# Nanobody changes against an ArsC/Spx/MgsR family protein

The target is an ArsC/Spx/MgsR family protein from Lactococcus petauri.

Target sequence: MIKVYIRIGCTSCYNTIDWFEKYKIKIKIIDINDITKRDLITALSYTTNGTRDLVKQRNRVTNKSRNKLKLLNEMNFNEGLCYLKSNTDILRSPIVLDKEKIVVGYNRDELRMFLSPEYKKCIIH

Starting nanobody, numbered sequentially along the chain: DVQLQESGGGLVQAGGSLRLSCAASGSLDRFLLVGWWRQAPGKEREFVARILGGDYIRLADSVKGRFTISIDSAENTLALQMNRLKPEDTAVYYCFAESGDEYWGQGTQVTVSS

A model of the two together, with the target as the first chain:
């Protein structure tokens, strides 16, 4: 099951959902603030640069969020995981997650992976 | 637990109009997506219209220009205004809501006679 973690008012989230609807791919739409600890661990396992790949850039956020990003940099893995679960406002959106892959943000090239024959065979029906 | 209840279905002549309503036991604004699906006899359930994030609307191509979807926040209802109805619009219409979990109404029959 493909999970799409979204934020209300997020244009990239809406474009990503439009993409899945266009290709008639079944997804589960979830509020990003309800992301589970298990799904955060899974998402991190697919990143190249760990939490950096899942969180907003310091120069693209409010001062409030910037302070949260500074604190995260000082934490070990377990502290950081608990912190992200409690401070989901610093997560990038959307986060597209399944058993084998992650896509962060609206990225049509990366979303193309869901069009593979393997996925169409398992999901469209 | 959320319950969805449709109303406003019925029999109408081709070219006529109907307005469907869906009442929810909880606030509709708690859902990321609310919408309408329909199922004609012997066919698979098909998408009709939805509202995402309270204001991002999409309609199926087959109903664009004829159907309008809206939320009445004061009455806490989801509405589907159906104009210029055609016999092929005959189906059971289901109210749908999603936020992680999916919720479906029991359906209301719409029959369009030629």
């Amino acid at each position: 099951m493909i999970k799409v973690y979204i934020r209300i008012g997020c244009t990239s989230c809406y474009n990503t959902i439009d993409w899945f609807e266009k290709y008639k791919i079944k997804i589960k739409i979830i509020d990003i603030n309800d992301i589970t600890k298990r799904d955060l661990i899974t998402a991190l396992s697919y990143t190249t640069n760990g939490t950096r790949d899942l969180v907003k850039q310091r120069n693209r956020v409010t001062n409030k969020s910037r302070n949260k990003l500074k604190l995260l940099n000082e934490m070990n893995f377990n502290e950081g995981l608990c912190y992200l679960k409690s401070n989901t406002d610093i997560l990038r959106s959307p986060i597209v997650l399944d058993k084998e892959k992650i896509v962060v943000g609206y990225n049509r090239d990366e979303l193309r992976m869901f069009l593979s024959p393997e996925y169409k065979k398992c999901i469209i029906h | 637990d959320v319950q969805l209840q449709e109303s406003g279905g019925g029999l109408v002549q081709a070219g006529g109009s109907l307005r469907l309503s869906c009442a929810a036991s909880g606030s509709l604004d708690r859902f990321l997506l609310v919408g309408w699906w329909r199922q004609a006899p012997g066919k698979e359930r098909e998408f009709v219209a939805r509202i995402l994030g309270g204001d991002y609307i999409r309609l199926a191509d087959s109903v664009k220009g004829r159907f309008t979807i809206s939320i009445d926040s004061a009455e806490n209802t989801l509405a589907l205004q159906m104009n210029r109805l055609k016999p092929e619009d005959t189906a059971v219409y289901y109210c749908f809501a999603e936020s992680g979990d999916e919720y479906w109404g029991q359906g209301t029959q719409v029959t369009v006679s030629s």

All structures and binding outcomes here are computed predictions rather than measurements.

## Step 1: S99G

With S99G in the binder's CDR3, predicted affinity decreases sharply. Ser99 only grazes target Ile29, yet the glycine variant has no reliable pose. Contacts do not explain this, though glycine may make the loop too flexible. The starting sequence remains the working design.

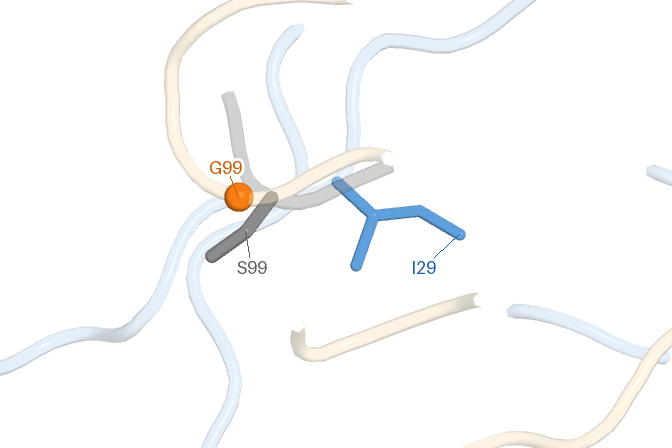
S99G beside target Ile29, with the old side chain in gray, the new in orange and target residues in blue. Only one of the repeated predictions is pictured each time, with dashes for its possible hydrogen bonds; the text goes by what most predictions agree on, which may be fewer bonds.

## Step 2: Y56H and E98Q

Y56H in CDR2 and E98Q in CDR3 together strengthen the modelled interaction, and both are kept. Like the tyrosine, His56 packs against target Tyr14 and Asp18 and hydrogen-bonds to Asp18. Gln98 gives up the glutamate's packing and hydrogen bond with target Ile29 and only brushes residues 27 to 29. These contacts do not account for the gain, and neither change is isolated.

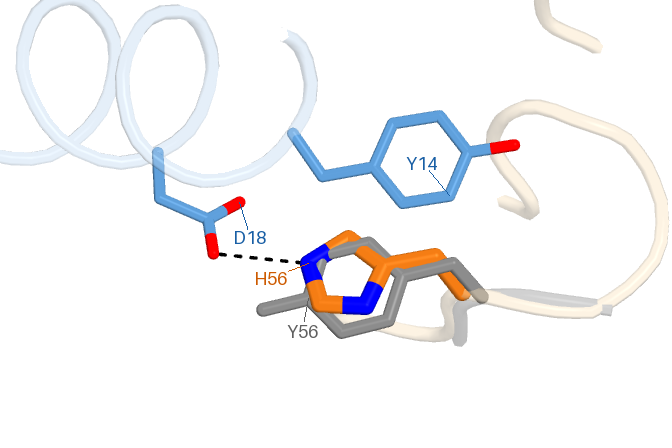
Y56H with target Tyr14 and Asp18.

## Step 3: F31L

F31L in CDR1 is superior by the score and joins the working design. Neither side chain makes lasting contact with the target, but binder Gln98 now packs against target Ile29. The smaller residue may act indirectly, by letting the loops settle differently.

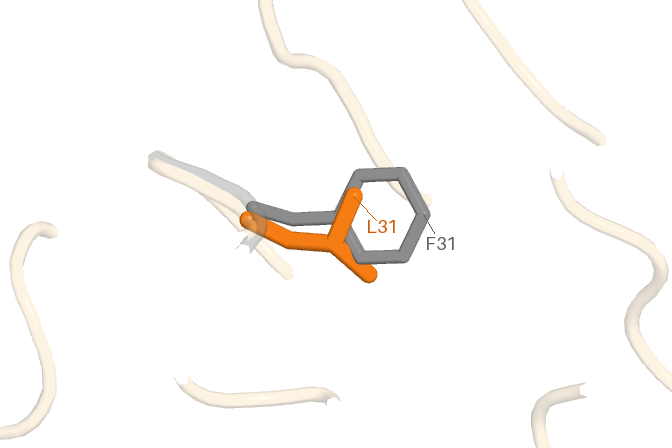
F31L, with no target residue near enough to draw.

## Step 4: D29N

D29N in CDR1 leaves predicted affinity essentially unchanged and is not adopted. Neither residue steadily touches the target, so removing the charge here appears to matter little.

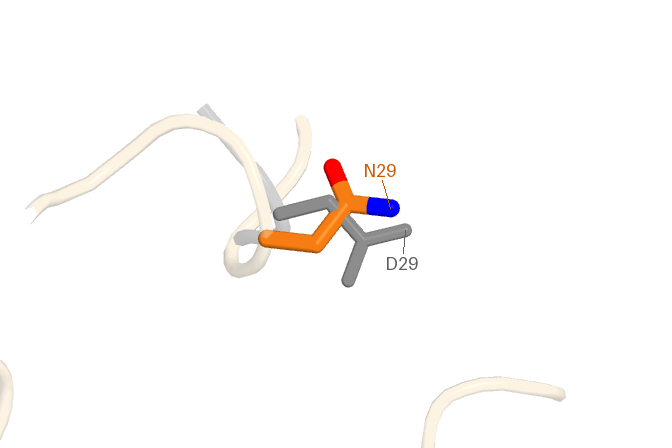
D29N, with no target residue within drawing range.

## Step 5: R50K, L52R and D101A

Combining R50K and L52R in CDR2 with D101A in CDR3 makes the modelled interaction much weaker, and all are discarded. In the working design, Arg50 forms salt bridges with target Asp18 and Glu21, Leu52 packs against target Tyr14 and Ile17, and Asp101 grazes target Lys28. The variant has no dependable pose. Lysine may bridge the acids less well, or arginine may suit the hydrophobic patch poorly.

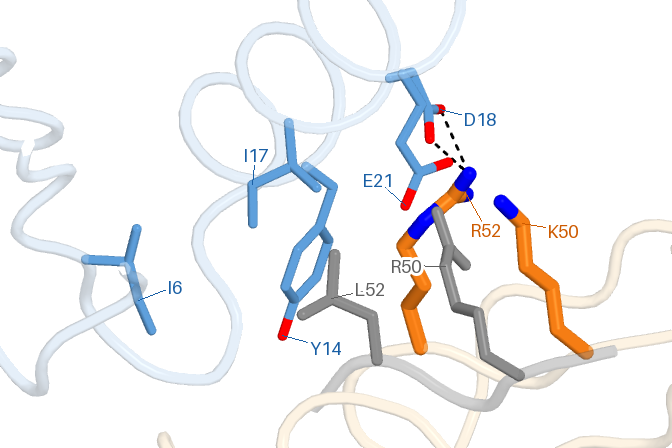
L52R and R50K with target Ile6, Tyr14, Ile17, Asp18 and Glu21.

## Step 6: L32F and L52Q

Under L32F in CDR1 and L52Q in CDR2, predicted affinity decreases steeply, so both leucines stay. Leu32 fits against target Ile6, Ile8, Ile29, Ile30 and Asp31, where phenylalanine may be too bulky. Glutamine would bring a polar group to target Tyr14 and Ile17. The complex is too uncertain to support either explanation over the other.

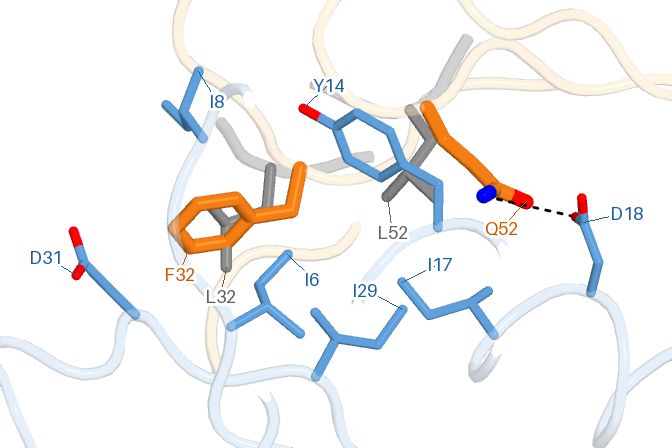
L32F and L52Q among target residues including Ile6, Ile8, Tyr14, Ile17 and Ile29.

## Step 7: L33N, G53I and G100D

The set of L33N, G53I and G100D, one in each CDR, is far inferior by the score and is dropped. Beforehand, Leu33 lightly touches target Glu21 and Ile29, Gly53 skims target Ile8 and Tyr14, and Gly100 makes a backbone-to-backbone hydrogen bond with target Ile29. No trustworthy pose emerges afterward. A side chain at either glycine could crowd the interface.

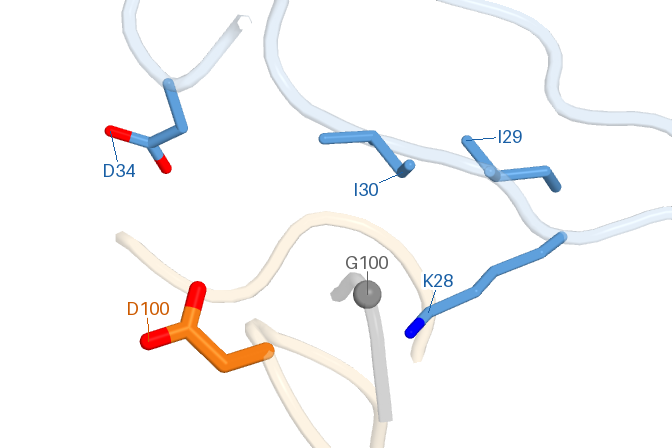
G100D with target Lys28, Ile29, Ile30 and Asp34.

## Step 8: L28I, D29N and L33K

With L28I, D29N and L33K in CDR1, predicted affinity increases, and all three carry forward. Binder position 28 still has no steady contact, while Asn29 just reaches target Ile8. Lys33 turns the leucine's marginal contacts into a salt bridge with target Glu21 and packing against Ile29, as suits a charged tip on a hydrocarbon stem. It is the likeliest contributor, since D29N alone was neutral, but it is not isolated.

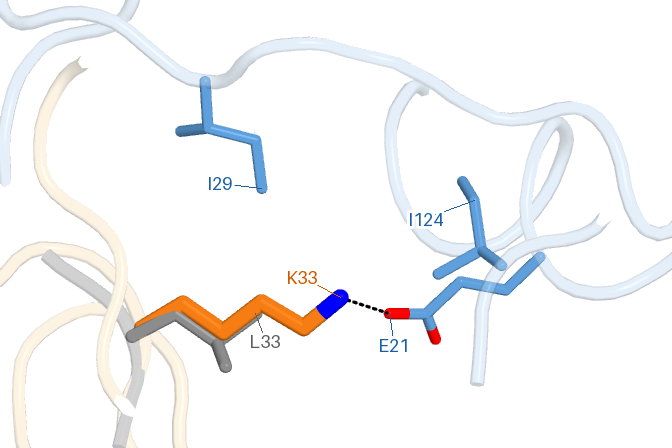
L33K with target Glu21, Ile29 and Ile124.

## Step 9: D101E

D101E in CDR3 scores about level with the working design, which retains aspartate. By now Asp101 forms a salt bridge with target Lys28, and Glu101 does the same. The site seems to accept either length of acid.

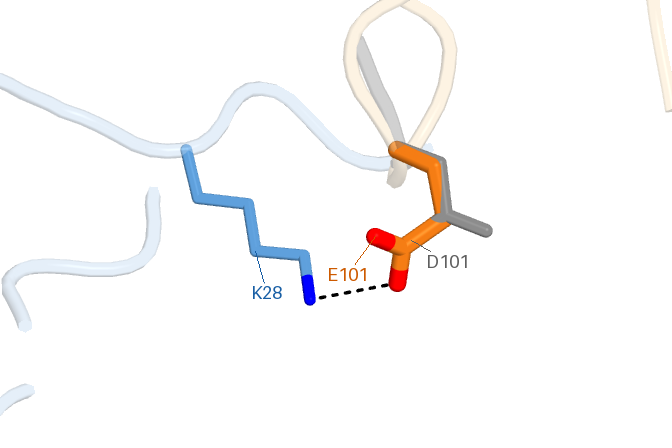
D101E with target Lys28.

## Step 10: H56Q

The CDR2 change H56Q weakens the modelled interaction and is set aside. Gln56 still packs against target Tyr14 but loses the histidine's packing and hydrogen bond with Asp18. A rigid ring probably serves both target residues better than a flexible amide.

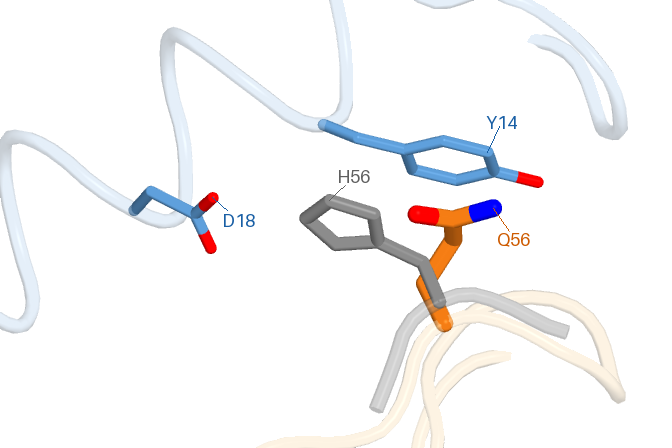
H56Q with target Tyr14 and Asp18.

## Step 11: K33W and G100T

K33W in CDR1 with G100T in CDR3 brings a large decrease in predicted affinity, and neither is retained. Trp33 hydrogen-bonds to target Glu21 but lacks the lysine's salt bridge and its packing against Ile29. Thr100 loses the backbone bond to that isoleucine and merely grazes target Lys28. Binder Gln98 also stops packing there, so both changes may loosen the hold on this strand.

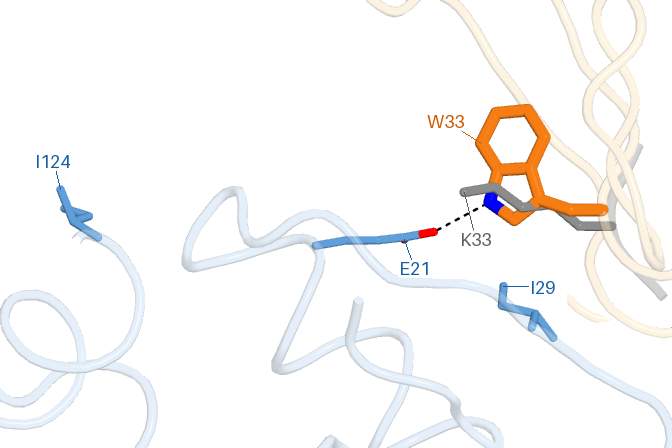
K33W with target Glu21, Ile29 and Ile124.

## Step 12: H56Y, S99M and G100V

When H56Y in CDR2 accompanies S99M and G100V in CDR3, the modelled interaction gets far weaker, and the working design stands. The pose shifts: Tyr56 keeps target Tyr14 but trades Asp18 for Asn15, Met99 packs against target Ile8, and Val100 loses the backbone bond to target Ile29. Binder Leu32 leaves target Ile6, Ile30 and Asp31 for Tyr14, while binder Arg58 gains a salt bridge with Asp18. Tyr56 bonded to Asp18 in the starting design, so the CDR3 changes are the likelier cause.

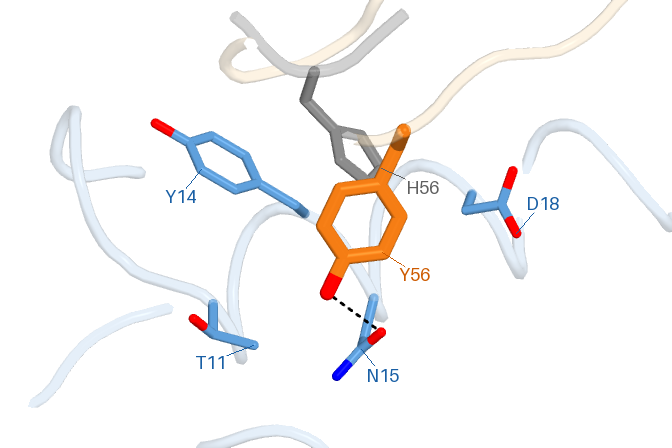
H56Y with target Thr11, Tyr14, Asn15 and Asp18.

## Step 13: G100R and E102R

The CDR3 pair G100R and E102R is markedly inferior by the score and is not kept. Gly100 supplies the backbone bond to target Ile29, and Glu102, initially salt-bridged to target Lys26, now only brushes it. The variant's placement is unreliable, perhaps because the arginines are repelled by target Lys26 and Lys28.

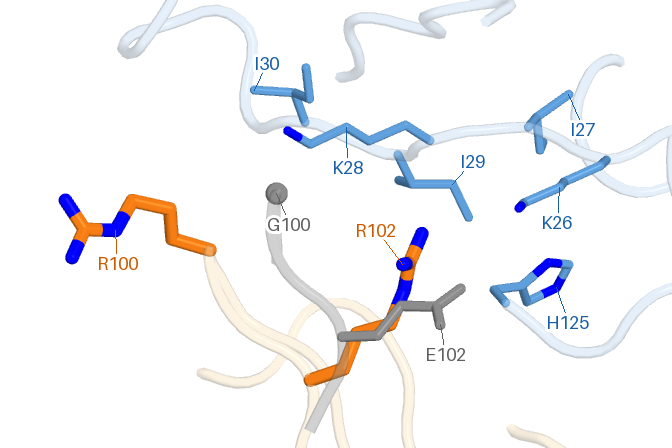
G100R and E102R with target residues Lys26 through Ile30 and His125.

## Step 14: G53R and H56N

After G53R and H56N in CDR2, predicted affinity decreases greatly, and both are reverted. Arg53 firms up the glycine's light contacts, packing against target Ile8 and making a backbone hydrogen bond with Tyr14. However, Asn56 keeps only Tyr14 and loses Asp18, and binder Leu32 parts from target Ile6 and Ile8. The arginine may gain its contacts at the leucine's expense.

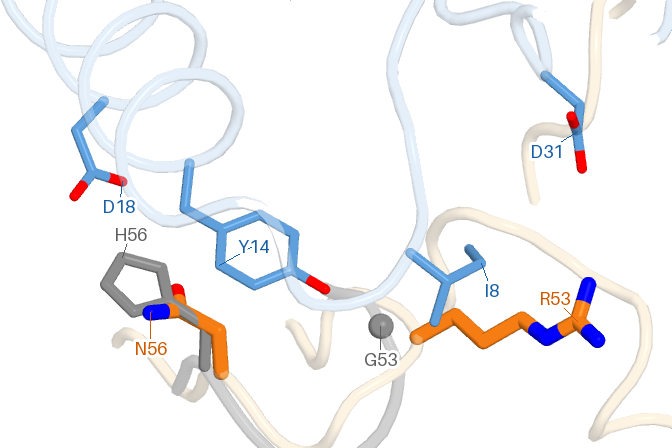
H56N and G53R with target Ile8, Tyr14, Asp18 and Asp31.

## Step 15: L52I and S99I

L52I in CDR2 plus S99I in CDR3 gives a weaker modelled interaction, leaving the working design as it was. Ile52 packs against target Tyr14 and Ile17 as leucine does, and Ile99, like serine, only skims target Ile29. The contacts offer no explanation, although branching near the backbone could strain either loop.

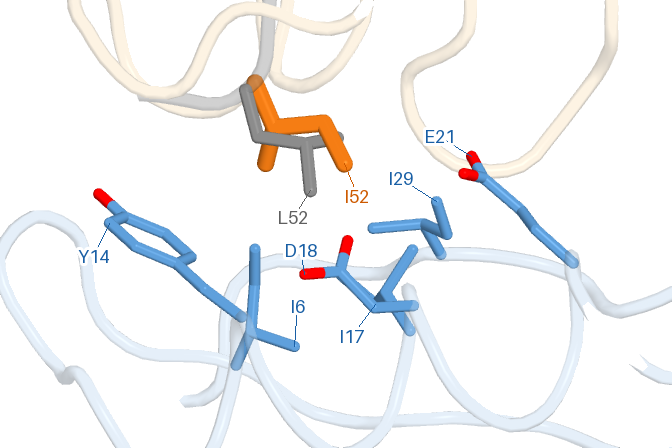
L52I with target residues including Tyr14 and Ile17.

## Step 16: K33H, L52F and D101W

K33H, L52F and D101W, spread across the three CDRs, cause predicted affinity to decrease substantially, and none is adopted. They replace the lysine paired with target Glu21, the leucine against target Tyr14 and Ile17, and the aspartate paired with target Lys28. No credible pose remains, possibly reflecting both lost charge pairing and added bulk.

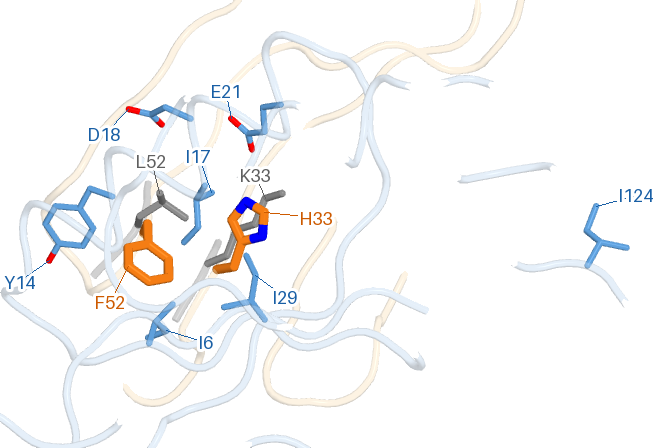
L52F and K33H with target residues including Tyr14, Ile17, Glu21 and Ile29.

## Step 17: R58K

With R58K in CDR2, the modelled interaction is about equally strong, and arginine stays. Lys58 preserves the salt bridge with target Glu21 without the arginine's packing, suggesting that charge is what matters here.

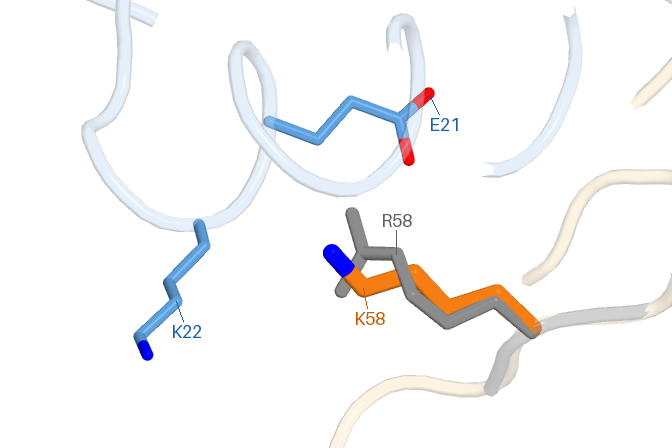
R58K with target Glu21 and Lys22.

## The final design

The best design is the one from step 8, carrying L28I, D29N, F31L, L33K, Y56H and E98Q. It is far superior to the start by the score, and its interface is predicted with confidence.

Final sequence: DVQLQESGGGLVQAGGSLRLSCAASGSINRLLKVGWWRQAPGKEREFVARILGGDHIRLADSVKGRFTISIDSAENTLALQMNRLKPEDTAVYYCFAQSGDEYWGQGTQVTVSS

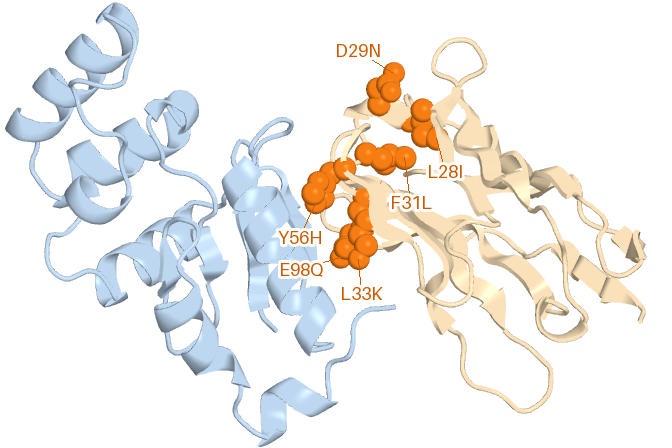
The final complex, with the target in pale blue, the binder in pale orange and changed side chains as orange spheres.

## What the predictions favor

The predictions favor medium-sized hydrophobic side chains at two binder positions: Leu32 against target Ile6, Ile8, Ile29 and Ile30, and Leu52 against target Tyr14 and Ile17. The acidic helix face, Asp18 and Glu21, is matched by positive charge from binder Lys33, Arg50 and either arginine or lysine at 58. Binder position 56 suits a ring, such as histidine, that packs against target Tyr14 and hydrogen-bonds to Asp18.

Along the target strand, the models favor binder Gly100 for the backbone bond to Ile29, Gln98 packed against the same residue, and either acid at 101 to pair with target Lys28.

Avoid glycine at binder position 99 and glutamine at 56, each unfavorable on its own. Replacing binder Leu32, Leu52, Gly53 or Gly100, or putting positive charge near the target's lysines, also looks risky, though that evidence comes only from combined changes.